# Side-chain swaps in a minibinder against a bacterial Sel1 repeat protein

A tryptophan, the only one in the target sequence, was the landmark of this site on a bacterial Sel1 repeat family protein. Tyrosines and leucines lay around it, with an aspartate-bearing loop nearby. Every structure and binding effect described here was predicted by computation, and none was measured.

Target sequence: MTRQDFNHLERTAKKLIGDGNVVDAIKIYLFMSDGDASLDAGYLGERLGICYEQLGDLHAAKYWYGRAVEENPEVRLEAAQAYERLSNVGIDHLV

Starting binder, 82 residues: SLFRKAAREEIKYYLIYLSQWLHVMGVEDEAEIERARDELRREAERIKRESKTIEEFKQRIGAAAARIKDAAIKADRERKNQ

Modelled complex:
Amino acid sequence: MTRQDFNHLERTAKKLIGDGNVVDAIKIYLFMSDGDASLDAGYLGERLGICYEQLGDLHAAKYWYGRAVEENPEVRLEAAQAYERLSNVGIDHLV
Amino acid sequence: SLFRKAAREEIKYYLIYLSQWLHVMGVEDEAEIERARDELRREAERIKRESKTIEEFKQRIGAAAARIKDAAIKADRERKNQ
């Protein structure tokens, strides 16, 4: 994926979130990650966590926040705070 | 070994990624999603045995996950068009 494509998809996903189309934004963020385990240094994990939390899927949200922190703990401070906020949510069943 | 531990964590990631991708693409049948996950588990075990480095494993498991994801979405579309 080119940098221009990445930037365009990122702008589109943010516009969709602002319009309330969170599921479509999730599709874009998953496409941008396309099996990239680094999740763009955790950025895409943080974005996916925010999206799933907005939908009320706290299990998925906690998973993605945790991955974001794992990839870049010094930068993904919002994901870390959200992960702790969801301390009572289980995610073991997702595997 | 450290390789096998890292590989297990990558397999968990791709299992979750695959489930969530299929859900948001409209695959509602949990049995179909579980079949895709089972296929990924089989491929992951083969790739784990064949790969010499964690980098090779990551590349190959990512490709397998993408193929399985695409196939599952296509099959779901074909069923819905019948």

That tryptophan, Trp64, met Tyr13 and Gln20 on the binder's first helix, which supplied most of the starting interface. Each variant was built on the running best and compared with it.

## The first helix and the target's C-terminal end

R41Y replaced an arginine on the binder's second helix that only grazed target Val95. Here the swap lowered predicted binding. The variant could not be placed reliably on the target, and so faint an original contact did not explain the loss.

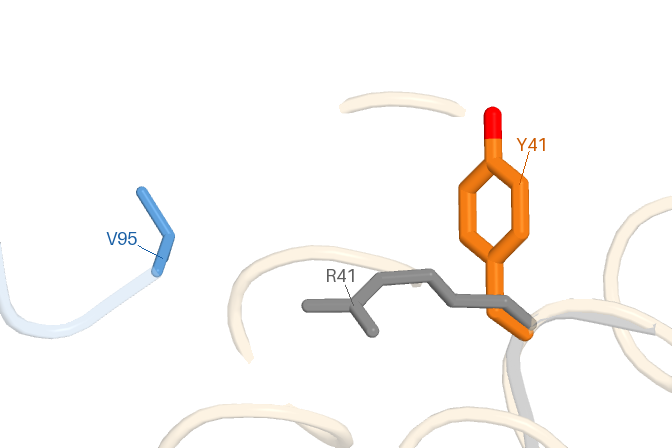
R41Y near target Val95, overlaid on the earlier pose, with the old side chain gray, the new one orange and target residues blue. Here and below, any dashes link polar atoms that lie close in one sampled model; the description keeps to bonds found in a majority of the models.

Y13I+R41E changed that arginine again, along with binder Tyr13, which rested against target Leu39 and Trp64. This variant was predicted to bind far less tightly than the running best. No dependable pose emerged. Removing an aromatic ring beside Trp64 may have hurt, but its effect could not be separated from the charge reversal at 41.

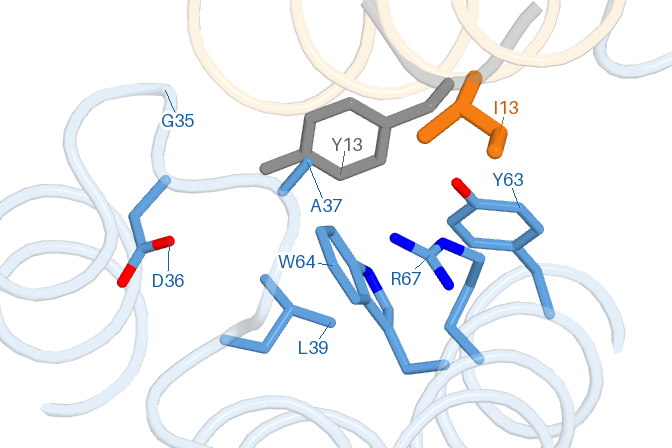
Y13I overlaid on the earlier pose, near target Leu39, Tyr63, Trp64 and Arg67.

Y14F took the hydroxyl off binder Tyr14, which brushed target Gly35. With it introduced, computed affinity held about steady, and the swap was not kept. The phenylalanine made no lasting target contact, suggesting that the hydroxyl contributed little in this setting.

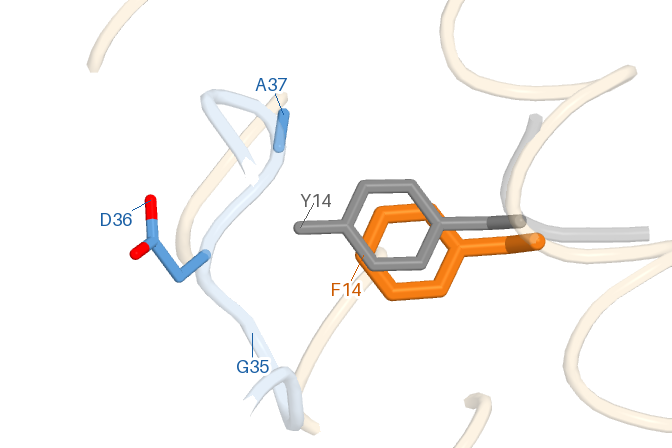
Y14F beside target Gly35, Asp36 and Ala37.

Next came V24N, at a binder valine that sat against target Ile26 and Lys27. The predicted call was reduced binding, with no trustworthy pose. A polar amide was probably a poor partner for isoleucine and the hydrocarbon stem of lysine.

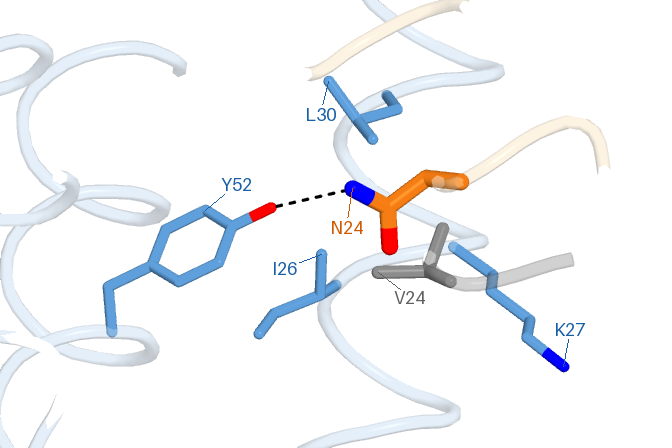
V24N among target Ile26, Lys27, Leu30 and Tyr52.

K12R+M25R altered binder Lys12, which leaned on target Val95, and binder Met25, which lay against target Lys27. Here the pair sharply lowered predicted binding and left the pose uncertain. Repulsion between the new Arg25 and Lys27 was a plausible cause, although neither swap was tried alone.

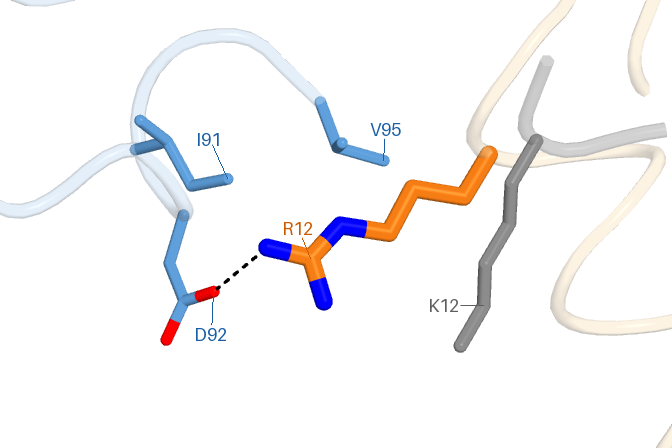
K12R near target Ile91, Asp92 and Val95.

Q20F+R37Y replaced two hydrogen-bonding binder residues. Gln20 touched target Tyr52 and Trp64 and bonded to the latter, while Arg37 bonded to the backbone of target Leu94. The variant was expected to bind far more weakly than the running best, and it found no convincing placement. Lost hydrogen bonds or crowding by the rings could have been responsible.

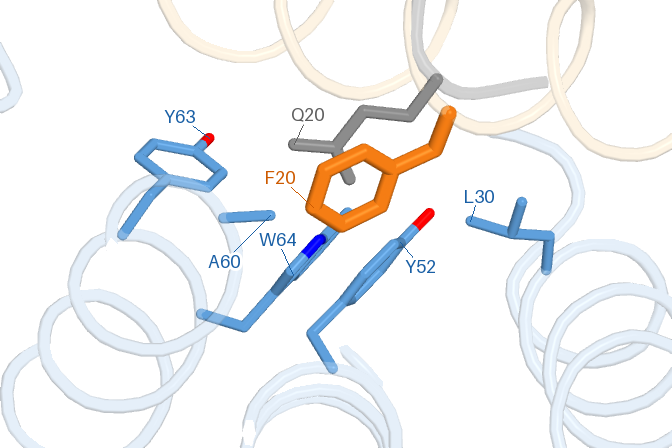
Q20F overlaid on the earlier pose, near target Leu30, Tyr52 and Trp64.

## Between Trp64 and the acidic loop

Y13F, still on the starting design, removed the hydroxyl from the binder ring touching target Leu39 and Trp64. With it introduced, predicted affinity rose greatly, and this became the running best. Phe13 kept Trp64 and now met target Ser33 and Asp34, while binder Tyr14 gained a hydrogen bond to Asp34. The hydroxyl had probably kept the ring from settling comfortably beside the loop.

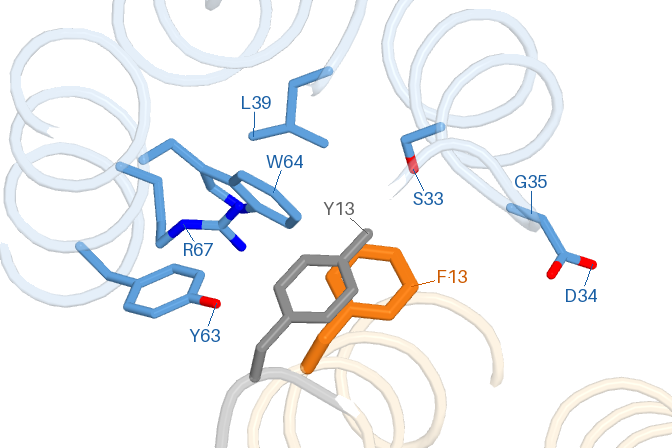
Y13F with target Ser33, Asp34, Leu39 and Trp64.

F13Y+I16Y restored that hydroxyl to the ring lying against target Ser33, Asp34 and Trp64, and enlarged binder Ile16, which touched target Tyr63, Leu94 and Val95. The prediction was much weaker binding.

Tyr13 now met target Ala37, Leu39, Trp64 and Arg67, and Tyr16 traded Val95 for Trp64. Binder Tyr17 gained a hydrogen bond to the backbone of target Leu30, but it and Tyr14 both let go of Asp34, and binder Trp21 left target Lys27. Undoing Y13F could have accounted for the drop by itself, so the effect of I16Y stayed unclear.

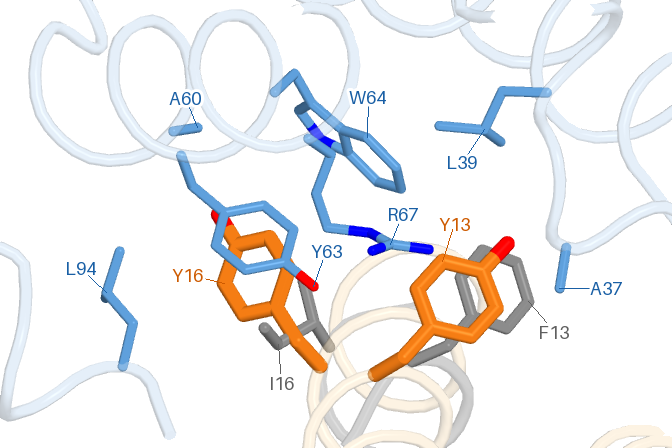
F13Y+I16Y near target Leu39, Tyr63, Trp64, Arg67 and Leu94.

F13H put a smaller, polar ring where binder Phe13 contacted target Ser33, Asp34 and Trp64. Here the swap raised predicted binding and was carried forward. His13 hydrogen-bonded to target Tyr63 and Arg67 and nestled against that arginine. Binder Tyr17 gained the Leu30 backbone bond, while Tyr14 lost its bond to Asp34. Polarity at 13 seemed acceptable when the ring could reach partners, and tyrosine had made no such bonds there.

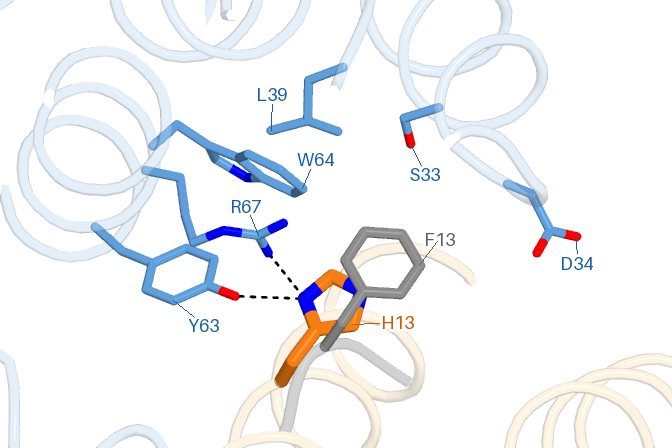
F13H with target Asp34, Tyr63, Trp64 and Arg67.

Y17L replaced the binder tyrosine that lay against target Leu30 and Asp34 and bonded to the Leu30 backbone. This variant was modelled as binding less tightly than the running best. Leu17 only skimmed Leu30, Ser33 and Asp34, and binder Lys69 lost its salt bridge to Asp34. Alongside His13, the shorter side chain apparently gave too little in return for the lost packing and hydrogen bond.

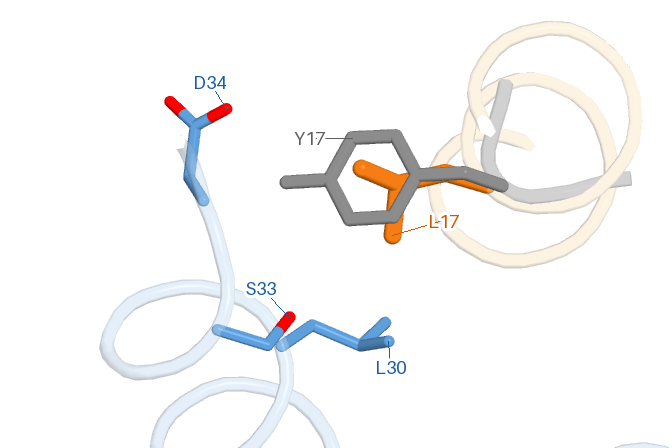
Y17L beside target Leu30, Ser33 and Asp34.

## The rim of the site

M25E put an acid where binder Met25 rested on target Lys27. With it introduced, computed affinity fell steeply. Glu25 held no stable target contact, although binder Val24 picked up target Ile26 and Leu30. A nearby lysine did not guarantee a salt bridge: methionine had probably been using its nonpolar stem, whereas glutamate prefers to stay hydrated.

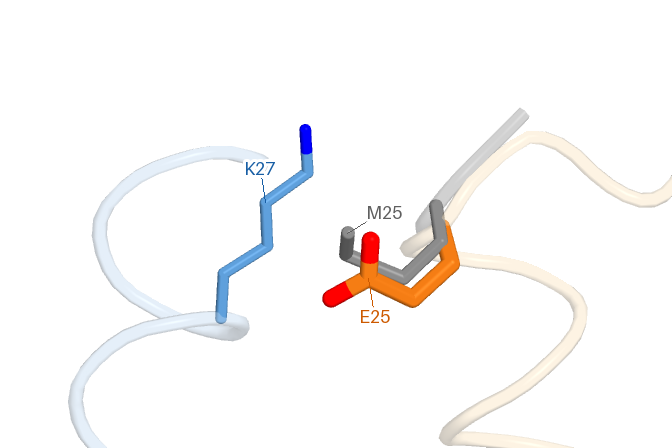
M25E beside target Lys27.

M25E+A66K combined that change at the Lys27 contact with a swap at binder Ala66, a third-helix residue with no regular target contact. The predicted call was reduced binding. Glu25 hardly reached Lys27, Lys66 just grazed target Asp34, and binder Tyr17 lost its Leu30 backbone bond. Neither new charge formed a salt bridge, so the missing methionine packing likely went uncompensated.

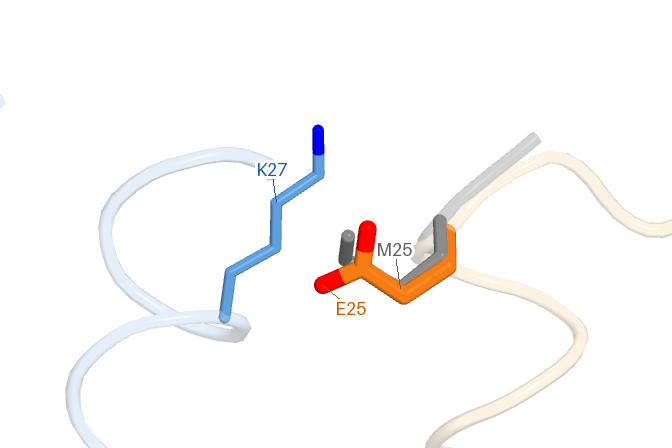
The M25E swap of M25E+A66K, with target Lys27.

A66K was then tried alone, replacing the same non-contacting alanine. Here it lowered predicted binding by a wide margin, even though Lys66 lay against target Asp34 and formed a salt bridge with it. The contacts explained neither this loss nor why M25E and A66K each did worse alone than together.

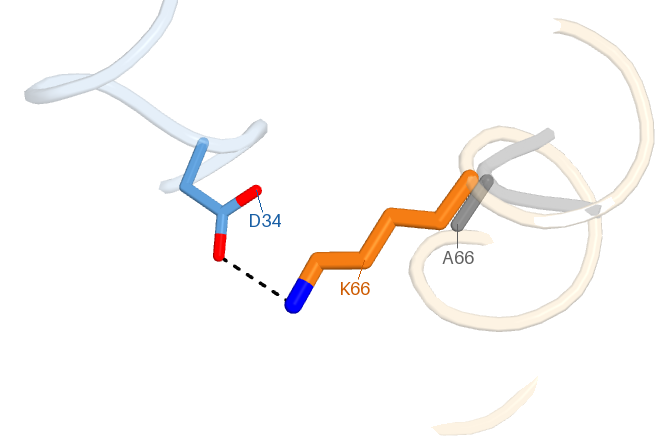
A66K beside target Asp34.

R37M replaced the binder arginine that hydrogen-bonded to the backbone of target Leu94 and Val95. The variant was predicted to bind far less tightly than the running best. Met37 kept no consistent hold on the target. Methionine's side chain cannot donate those bonds, so the swap probably released an anchor on the target's C-terminal end.

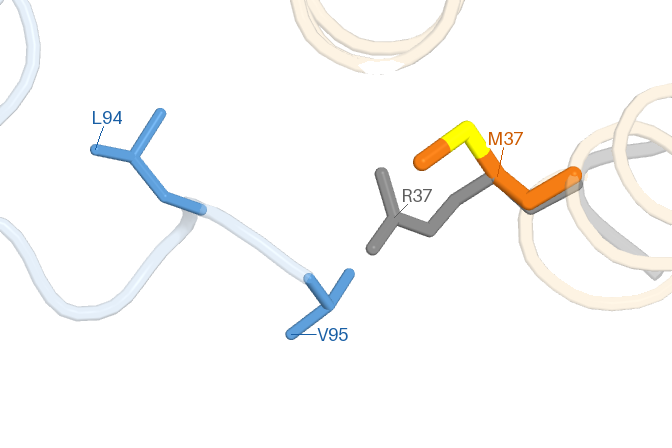
R37M near target Leu94 and Val95.

E9K reversed the charge of binder Glu9, which had no persistent target contact. With it introduced, predicted affinity fell. Lys9 did form a salt bridge with target Glu70, so the contacts gave no reason for the decline.

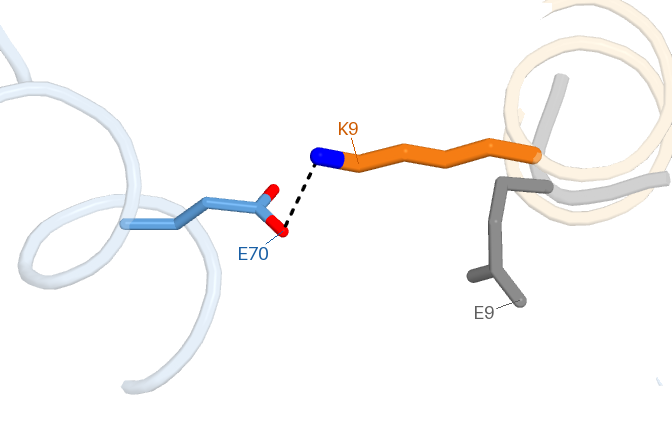
E9K beside target Glu70.

## The surface around Leu30 and Trp64

Y17L+M25E, made with His13 still in place, changed binder Tyr17, at target Leu30 and Asp34, and binder Met25, at target Lys27. The prediction was greatly reduced binding. Leu17 reached target Trp64 and binder Val24 gained target Ile26, but Glu25 scarcely met Lys27 and binder Lys69 lost its bridge to Asp34. Each swap had been unfavorable alone, so both probably contributed.

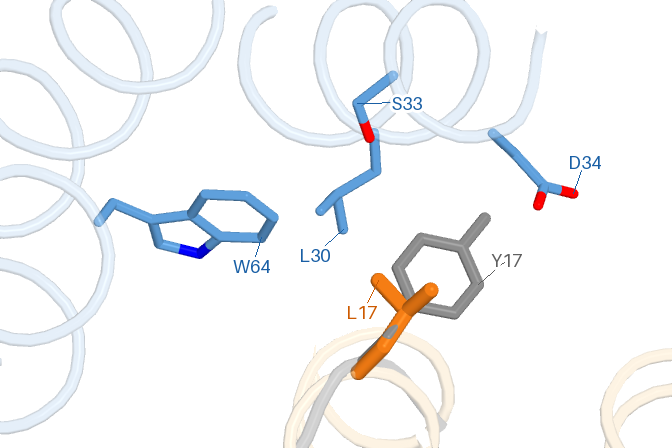
Y17L with target Leu30, Ser33, Asp34 and Trp64.

H13F+Y17L replaced binder His13, bonded to target Tyr63 and Arg67, and binder Tyr17, which touched target Asp34 and bonded to the Leu30 backbone. Here the pair raised predicted binding and became the running best.

Phe13 spread across target Ser33, Asp36, Ala37, Leu39 and Trp64, and binder Leu17 and Ile16 also closed onto Trp64. Binder Tyr14 hydrogen-bonded to target Asp34 and the Gly35 backbone, while binder Trp21 lost target Phe31.

Taken singly, both swaps had looked unfavorable, since Phe13 had ranked below His13 and Y17L had set the His13 design back. The two positions lie one helical turn apart, so the smaller leucine may have given phenylalanine room to settle between the loop and Trp64.

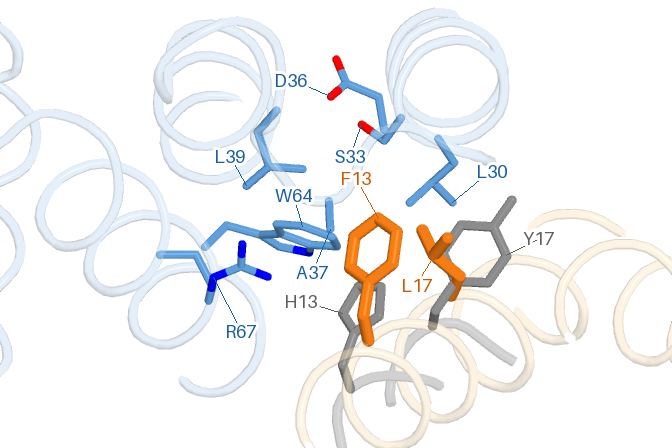
H13F+Y17L among target Leu30, Ser33, Asp36, Ala37, Leu39 and Trp64.

## The interface as a whole

That variant was the best overall. It differed from the start by Y13F+Y17L and was predicted to bind far more tightly, with a confidently modelled interface.

Final binder: SLFRKAAREEIKFYLILLSQWLHVMGVEDEAEIERARDELRREAERIKRESKTIEEFKQRIGAAAARIKDAAIKADRERKNQ

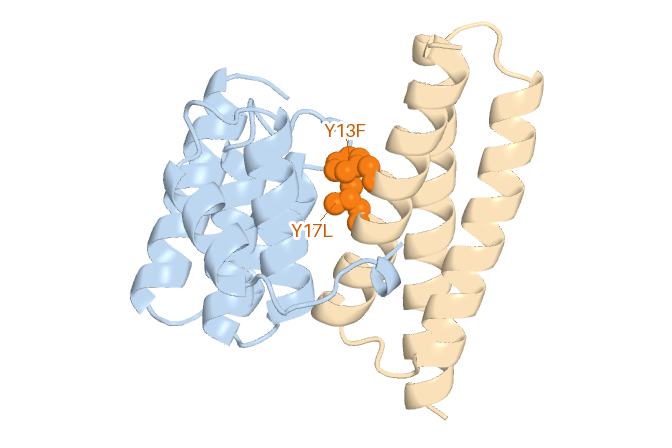
The final complex, with the target pale blue, the binder pale orange and the side chains changed from the start as orange spheres.

The predictions favored a binder that surrounded target Trp64 with nonpolar Phe13, Ile16 and Leu17, plus Gln20 to hydrogen-bond with target Tyr52 and Trp64. Positions 13 and 17 were best chosen together, as histidine was preferred beside tyrosine and phenylalanine beside leucine.

Around that core, the favored binder held the acidic loop through the Tyr14 hydroxyl and the Lys69 charge. It gripped the target's C-terminal end through Lys12 packing and Arg37 hydrogen bonds, and covered target Lys27 with hydrophobic Trp21, Val24 and Met25.

The predictions argued against tyrosine at binder position 13 or 41, asparagine at 24, glutamate at 25, and giving up the hydrogen-bond donor at 37. They also disfavored lysine at 9 or 66, even where it made a salt bridge.